# Mutating a nanobody against a tetratricopeptide repeat protein

The target is a tetratricopeptide repeat-containing protein from Gammaproteobacteria, possibly a single domain of it. The binding site is mostly helical, mixing alanines, leucines and prolines with polar and charged side chains.

Target sequence: MDLQDFNGDGLYFDEPQSAALDRLLAAAAEQYAEGGAEPPLLAAQALAPDNLSVLVGLYRFYYYQHRYQDALHIALRVMAVVGPRLGLPADWRHIDQDALVMAAARGIGLLRFHLLALKGAGYLCLRLGRFEQGKAMLVKVVELDTDNRLGARLLLDVLAANNAEIVTFPIAATAETRP

Starting nanobody: QVQLVESGGGLVQAGGSLRLSCAASGRIDGIYLIGWFRQAQGKEREFVATILISDGSAYYTNSVKGRFTISRDDATNTVYLQMNSLKPEDTAIYYCAALRKVTPDDDDPGIVTGYWGQGTQVTVSS

Computed backbone of the complex, before any changes:
Amino acid sequence: MDLQDFNGDGLYFDEPQSAALDRLLAAAAEQYAEGGAEPPLLAAQALAPDNLSVLVGLYRFYYYQHRYQDALHIALRVMAVVGPRLGLPADWRHIDQDALVMAAARGIGLLRFHLLALKGAGYLCLRLGRFEQGKAMLVKVVELDTDNRLGARLLLDVLAANNAEIVTFPIAATAETRP
Amino acid sequence: QVQLVESGGGLVQAGGSLRLSCAASGRIDGIYLIGWFRQAQGKEREFVATILISDGSAYYTNSVKGRFTISRDDATNTVYLQMNSLKPEDTAIYYCAALRKVTPDDDDPGIVTGYWGQGTQVTVSS
Repeated sequence: MDLQDFNGDGLYFDEPQSAALDRLLAAAAEQYAEGGAEPPLLAAQALAPDNLSVLVGLYRFYYYQHRYQDALHIALRVMAVVGPRLGLPADWRHIDQDALVMAAARGIGLLRFHLLALKGAGYLCLRLGRFEQGKAMLVKVVELDTDNRLGARLLLDVLAANNAEIVTFPIAATAETRP
Repeated sequence: QVQLVESGGGLVQAGGSLRLSCAASGRIDGIYLIGWFRQAQGKEREFVATILISDGSAYYTNSVKGRFTISRDDATNTVYLQMNSLKPEDTAIYYCAALRKVTPDDDDPGIVTGYWGQGTQVTVSS
């Protein structure tokens, strides 16, 4: 799984970065092929522990080095950093349609980024042999919709509730996962 | 929860040596990286050297490679920066930094916290 799937709208990368942080990220990229990127990435994390570019760099490094437990912890850390900005519950199991509407209103690009991190965590759980947890995460992602239209559809439901009956949307994931 | 105390700074002539110390105390379990950063007047803080706790491997910025050595004393939880062949350009406040990670179980994001010391002045006269 390649974190290049996080390159959507760019909202999660609009935070300012210092020249010192940029130099460390560049040093990590230069040493990446030989497996030497971890020290400069960790030095960057010391400067900015919750910087999303640094976390994505660490995730990519750990993933391609087949350090899946470390990559999983980074994916979970991304959700822990992004979730509060979106008003999401800390436990991904508790994300429901009301939480998605709130999150989409706060930042549809960050919401997509959070969902991609959850998808990545689910996949890594499967690679680590945690099949029940990995499946549950992936089912949650499919339930919550994987594109920008999720925010618009849920917002339309909220607006319609002020004047009319609530329109029920199909649960797309249930048709594809029937055992 | 983690306290970092730097010592060993001072005034030295160009070509001289200094040894900085960083003593870590408090909740030090889970520290996985300790390093040195520096900030010269009017400049942003920059990376100098780090040491990974897991295997002791060291990493240096290019301008200090071959002159500075980072090392660790496991018995005292102290990290040292031996600075040789000092240049006026090395003049800065030197900060110790540490990263601590606590991950209660495998599916928990854990808590990653960065800690900084208060800094120690190094001045290299020409």

Every structure and outcome here is computed, and none is measured. Numbering runs sequentially along each chain, without an antibody numbering scheme.

Initially, the nanobody's framework residues Phe37 and Phe47 cover a hydrophobic patch around target Ala43, while its CDR3 loop reaches target His73. Each candidate mutates the current lead, the best nanobody so far, and is compared with it.

## Lysine 101 to tryptophan, valine 112 to threonine

What do an aromatic ring and a hydroxyl bring to CDR3?

Prediction: The candidate comes out ahead and becomes the current lead. Lys101 only grazed target Asp70 and His73, whereas Trp101 rests against the histidine, plausibly burying more surface. Thr112, like the valine, brushes target Arg77. The gain belongs to the pair, and comes despite binder Asp106 losing its salt bridge to target Arg130.

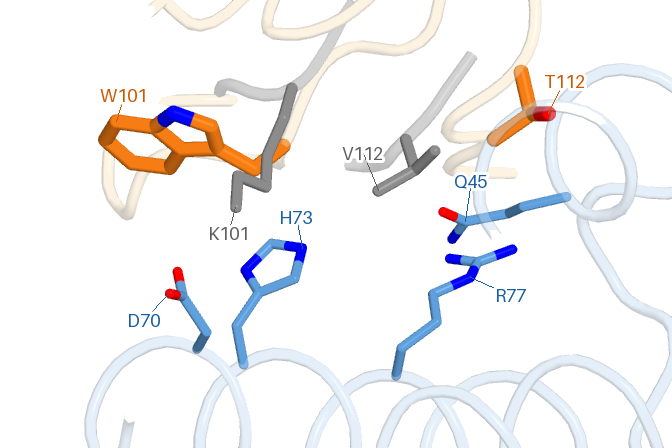
Trp101 and Thr112 near target Asp70, His73 and Arg77, with old side chains gray, new ones orange and target residues blue. Here and below, any dashes link polar atoms that lie close in one sampled model; the text counts only contacts that most of the models share.

## Threonine 103 to tyrosine

Is there room for another ring in CDR3?

Prediction: This is a much poorer predicted binder, with no reliable placement on the target. Thr103 has no steady contact in the current lead, so lost contacts do not explain the result. Tyrosine may crowd the loop.

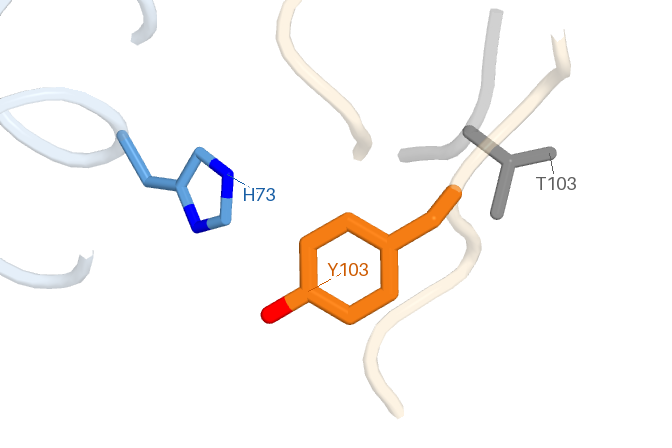
Threonine 103 to tyrosine, with target His73.

## Threonine 50 to aspartate, threonine 113 to leucine

How do a charge in CDR2 and a hydrophobic group in CDR3 fare?

Prediction: The effect is strongly negative, and the binding orientation becomes uncertain. Thr50 lay against target Ala43, and Thr113 against target Arg77. Burying aspartate beside alanine could be costly, but either mutation may be responsible.

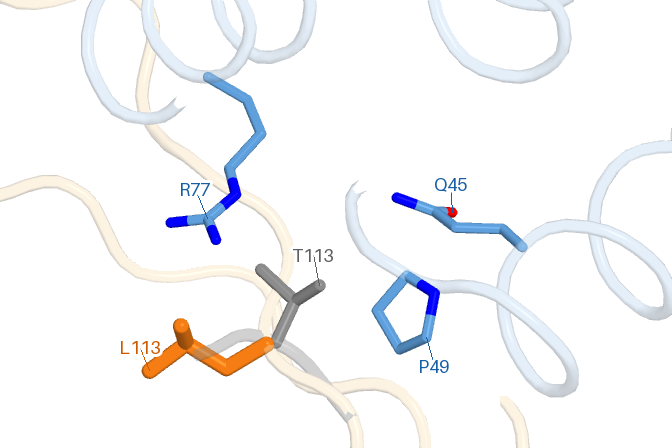
Threonine 113 to leucine, overlaid on the earlier pose, with target Gln45, Pro49 and Arg77.

## Leucine 99 to serine, tryptophan 101 to asparagine

What if both CDR3 residues become smaller and polar?

Prediction: The candidate falls far behind, without a dependable docked structure. Leu99 covered target Gln45 and Ala46, and Trp101 met target His73. The replacements probably offer too little nonpolar surface.

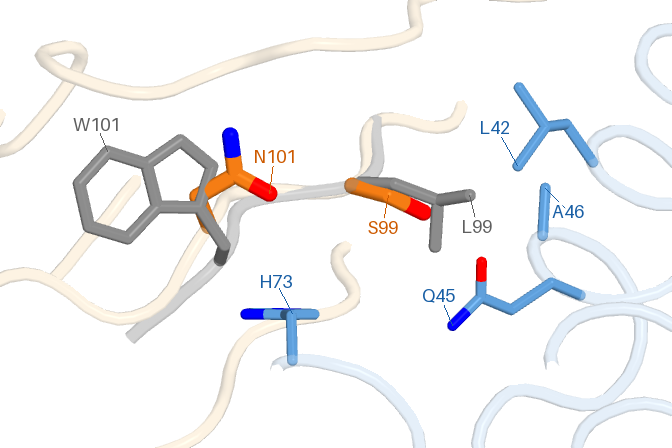
Ser99 and Asn101, overlaid on the earlier pose, with target Leu42, Gln45, Ala46 and His73.

## Tyrosine 59 to phenylalanine, glycine 114 to tyrosine

What follows when CDR2 loses a hydroxyl and CDR3 gains a ring?

Prediction: The nanobody is expected to bind much more weakly. Phe59 keeps tyrosine's contacts with target Pro39 and Pro40 and adds Gln31. Tyr114 leans on target Pro49, which glycine only skimmed. Elsewhere, binder Tyr32 shifts its hydrogen bond from target Gln45 to Glu38, and binder Thr50 and Leu99 lose contacts, suggesting an unfavorable repositioning.

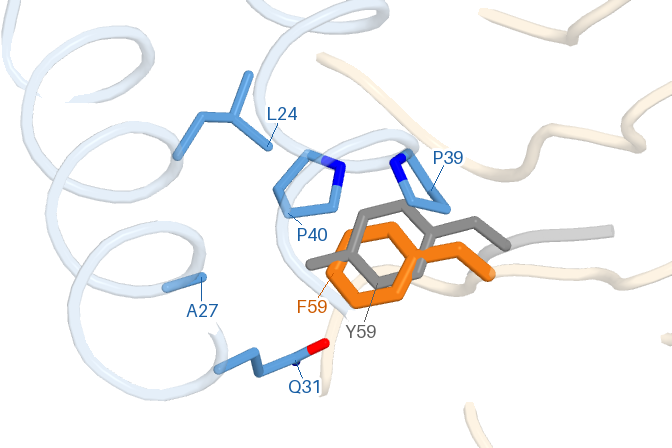
Tyrosine 59 to phenylalanine, with target Gln31, Pro39 and Pro40.

## Glycine 110 to alanine, glycine 114 to threonine

How does CDR3 respond to small side chains in place of glycines?

Prediction: The effect is positive, and both mutations join the current lead. Gly110 had no steady partner, but Ala110 touches target His73 and forms a backbone-to-backbone hydrogen bond with it. Position 114 trades a glancing contact with target Pro49 for packing against Ala46 and a hydrogen bond to its backbone. Either substitution may also stiffen the loop.

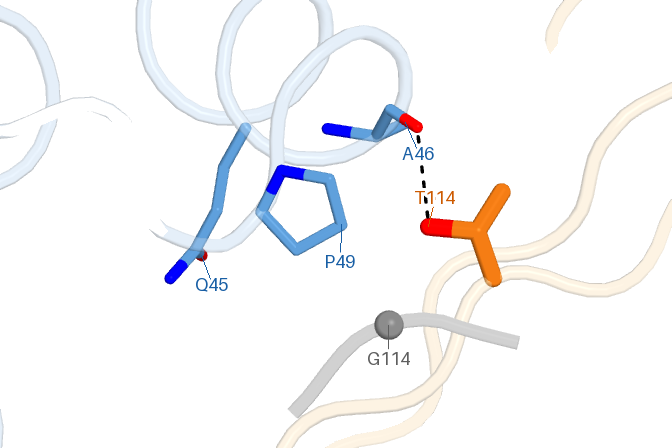
Glycine 114 to threonine, with target Gln45, Ala46 and Pro49.

## Aspartate 106 to threonine, proline 109 to leucine

What happens when CDR3 gives up a charge and a proline?

Prediction: The candidate ends up far behind, with no clear binding mode. In the current lead, Asp106 again forms a salt bridge with target Arg130, and its backbone hydrogen-bonds to target Gln69. Pro109 sits against target Leu76 and Arg77. Losing either the charge or proline's rigidity could matter.

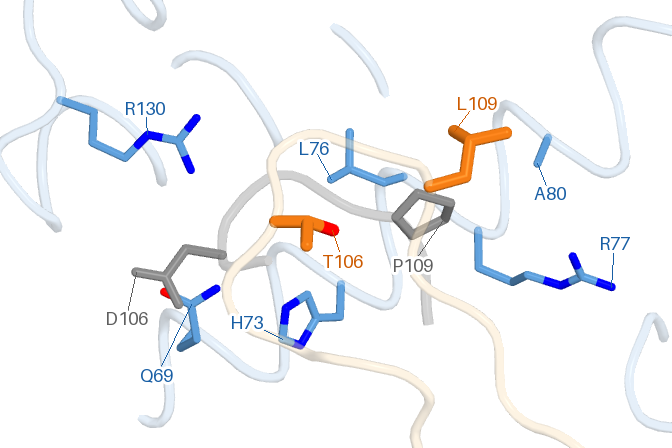
Thr106 and Leu109, with target Gln69, Leu76, Arg77 and Arg130.

## Leucine 99 to proline, aspartate 105 to serine

How does CDR3 take a new proline and one less acid?

Prediction: Binding is modelled as much weaker. Leu99 spans target Leu42, Gln45 and Ala46, while Pro99 retains only Ala46. Position 105 skims target His73 before and after. The lost packing is the likelier cause, though the pair does not isolate it.

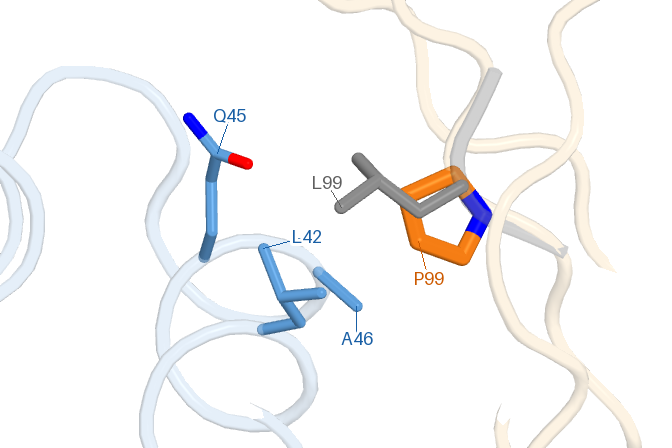
Leucine 99 to proline, with target Leu42, Gln45 and Ala46.

## Aspartate 106 to methionine, threonine 114 to serine

Can these CDR3 positions do without a charge and a methyl group?

Prediction: The effect is sharply negative, leaving the complex poorly defined. Methionine cannot form the salt bridge to target Arg130. Serine keeps a hydroxyl but has less surface to offer target Ala46. Either loss could contribute.

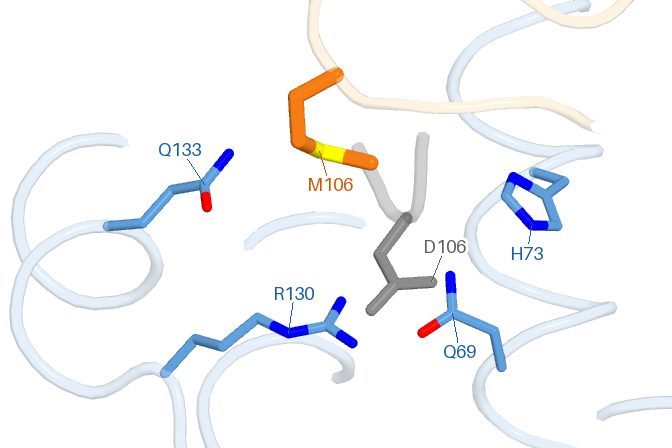
Aspartate 106 to methionine, overlaid on the earlier pose, with target Gln69, Arg130 and Gln133.

## Aspartate 107 to serine

Does this neighboring CDR3 charge matter?

Prediction: The candidate is about level, so the current lead stays. Asp107 lightly touched target Leu76 and Gln133. Ser107 hydrogen-bonds to Gln133, but binder Trp101 loses a hydrogen bond to target Gln45, and the changes may cancel.

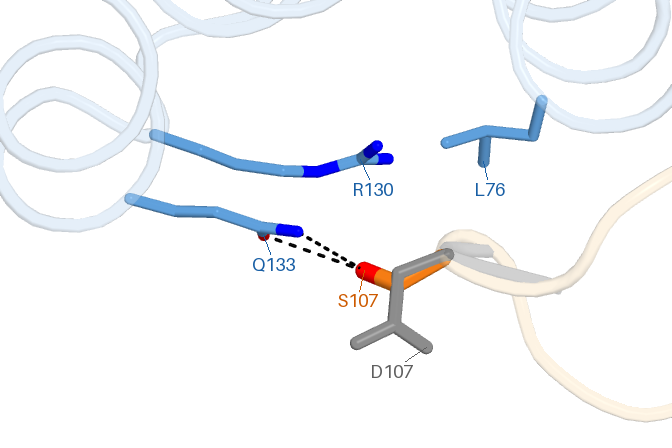
Aspartate 107 to serine, with target Leu76, Arg130 and Gln133.

## Tyrosine 59 to methionine, alanine 110 to threonine

What comes of a flexible side chain in CDR2 and a branched one in CDR3?

Prediction: The result is a far poorer predicted binder whose position is uncertain. Tyr59 lay against target Ala27 and Pro40, and methionine lacks its flat face. Threonine might also disturb Ala110's close backbone pairing with target His73.

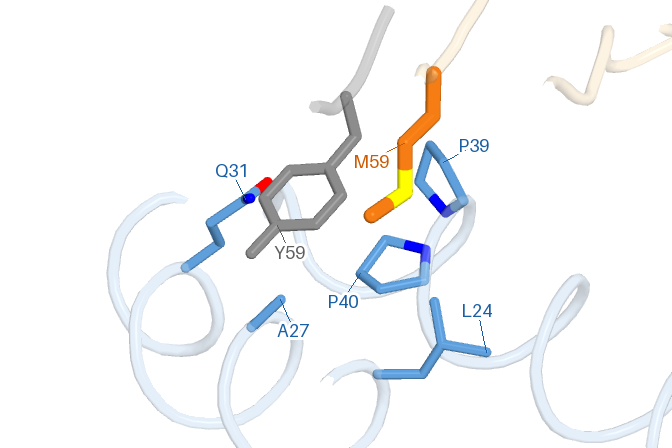
Tyrosine 59 to methionine, with target Ala27, Pro39 and Pro40.

## Threonine 114 to asparagine

Can another polar side chain serve at this CDR3 position?

Prediction: The candidate lands far behind and cannot be placed reliably. Threonine both touches target Ala46 and hydrogen-bonds to its backbone. Asparagine can also donate hydrogen bonds, but its longer reach and different shape probably fit poorly.

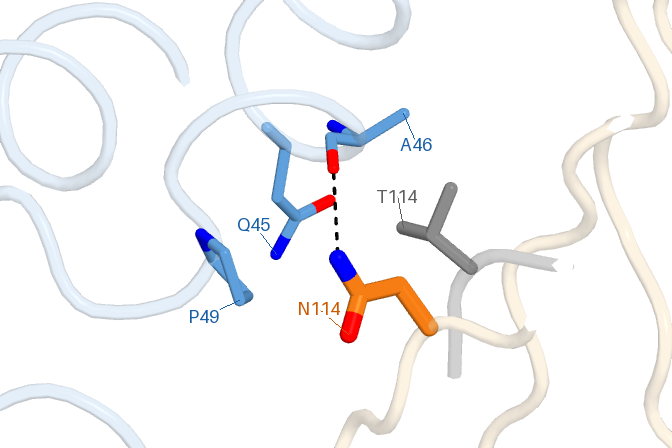
Threonine 114 to asparagine, with target Gln45, Ala46 and Pro49.

## Leucine 99 to phenylalanine

Would a larger hydrophobic residue suit this CDR3 position?

Prediction: The nanobody is expected to bind far more weakly, and no convincing complex emerges. A rigid ring may not fit where leucine nestles among target Leu42, Gln45 and Ala46.

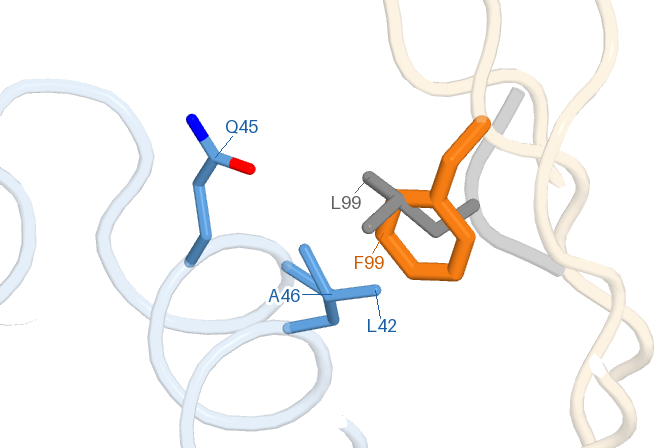
Leucine 99 to phenylalanine, with target Leu42, Gln45 and Ala46.

## Leucine 99 to methionine

What about a flexible residue close to leucine's size?

Prediction: The effect is strongly negative, with the docking again in doubt. Methionine is hydrophobic but unbranched. Taken with serine, proline and phenylalanine, it suggests that the surface around target Leu42 and Ala46 favors leucine's particular shape.

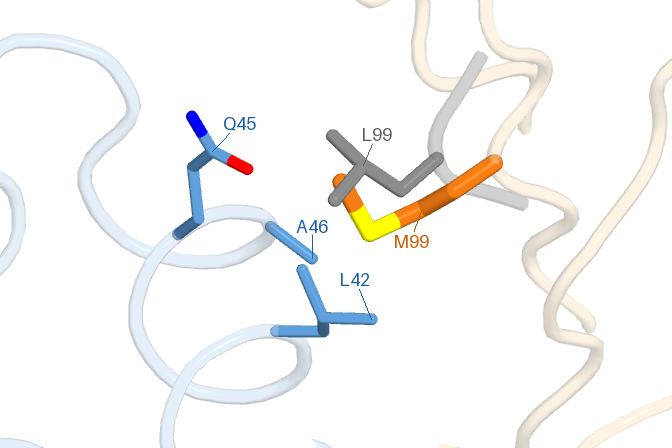
Leucine 99 to methionine, with target Leu42, Gln45 and Ala46.

## Isoleucine 111 to threonine

What does polarity do at a CDR3 position with no steady target contact?

Prediction: The candidate is a better predicted binder and becomes the current lead. Thr111 only brushes target His73 and Arg77, so the benefit may be indirect. Binder Tyr32 now contacts and hydrogen-bonds to target Asp70, binder Tyr59 moves from target Ala27 to Pro39, and binder Asp106 lets go of target Gln69.

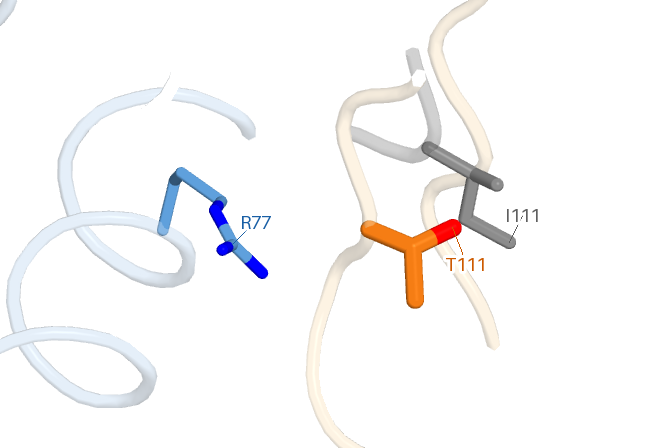
Isoleucine 111 to threonine, with target Arg77.

## Threonine 50 to leucine, serine 57 to tryptophan

How does CDR2 handle more bulk?

Prediction: The candidate trails by a wide margin and has no trustworthy orientation. Both original residues only grazed target Pro39. Larger ones may crowd that region, but the contacts do not reveal the cause.

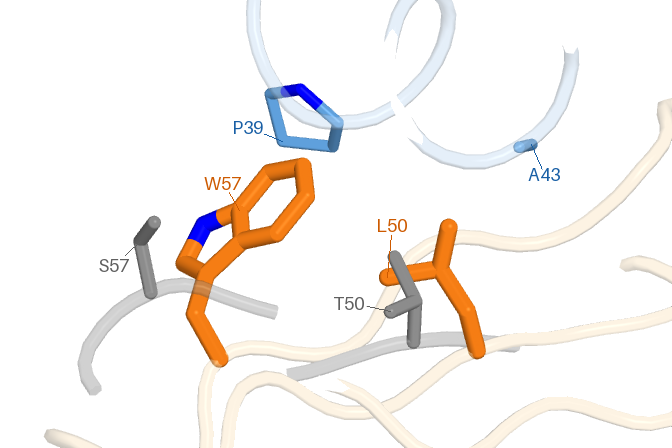
Leu50 and Trp57, with target Pro39 and Ala43.

## Leucine 52 to isoleucine, serine 57 to histidine

What do shifted branching and an imidazole ring do in CDR2?

Prediction: The effect is roughly neutral, and neither mutation is kept. Ile52 retains leucine's contact with target Pro39 but loses Glu38, and His57 finds no steady partner. A new contact between binder Glu44 and target Ala20 may compensate.

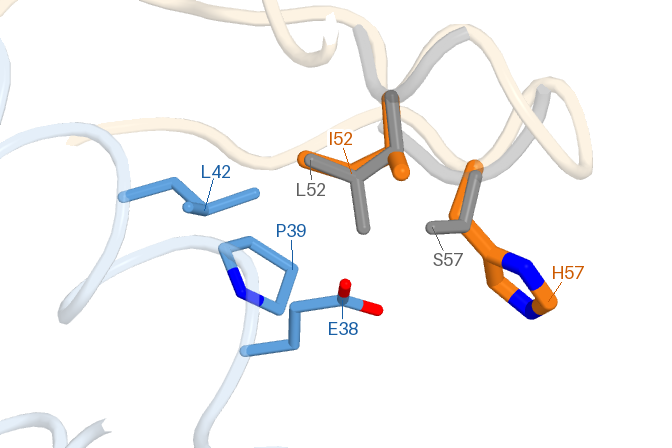
Ile52 and His57, with target Glu38, Pro39 and Leu42.

## The resulting design

The best design carries Trp101, Ala110, Thr111, Thr112 and Thr114, all in CDR3. It comes out far ahead of the start in the prediction, with a confidently modelled interface.

Final nanobody: QVQLVESGGGLVQAGGSLRLSCAASGRIDGIYLIGWFRQAQGKEREFVATILISDGSAYYTNSVKGRFTISRDDATNTVYLQMNSLKPEDTAIYYCAALRWVTPDDDDPATTTTYWGQGTQVTVSS

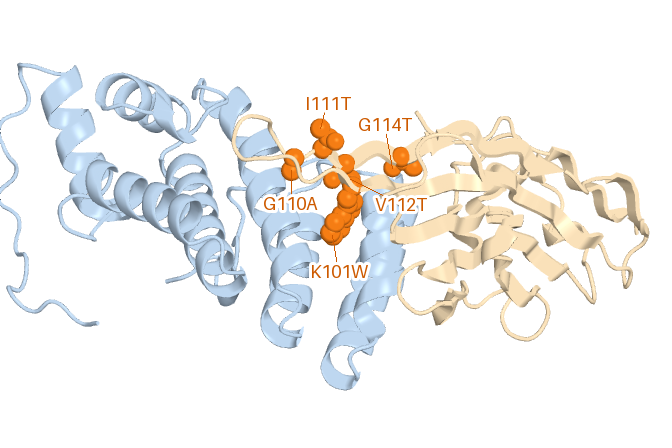
The final complex, with the target pale blue, the binder pale orange and the mutated side chains as orange spheres.

## What this target wants from a binder

The predictions favor well-fitted nonpolar contacts around target Leu42 to Ala46, with leucine at binder position 99. Tryptophan suits position 101: in the final model it touches target Leu42, Tyr62, Asp70, His73 and Ile74, and hydrogen-bonds to Gln45.

Elsewhere in CDR3, they favor compact side chains. Thr114 hydrogen-bonds to the backbone of target Ala46, Thr103 and Thr112 hydrogen-bond to target His73, and Ala110 now meets target Leu76 and Arg77. Threonine is also preferred to isoleucine at 111.

Around this core, binder Tyr32 reaches target Asp70, binder Leu52 and Tyr59 cover target Pro39, and the framework phenylalanines meet target Leu24, Ala43 and Leu47. Binder Glu44 and Glu46 form salt bridges with target Arg23.

The predictions argue against replacing Leu99, tyrosine at 103 and asparagine at 114. Changes to Thr50, Tyr59 and Asp106 also fare poorly, but were only tried alongside other mutations, so that warning is less certain.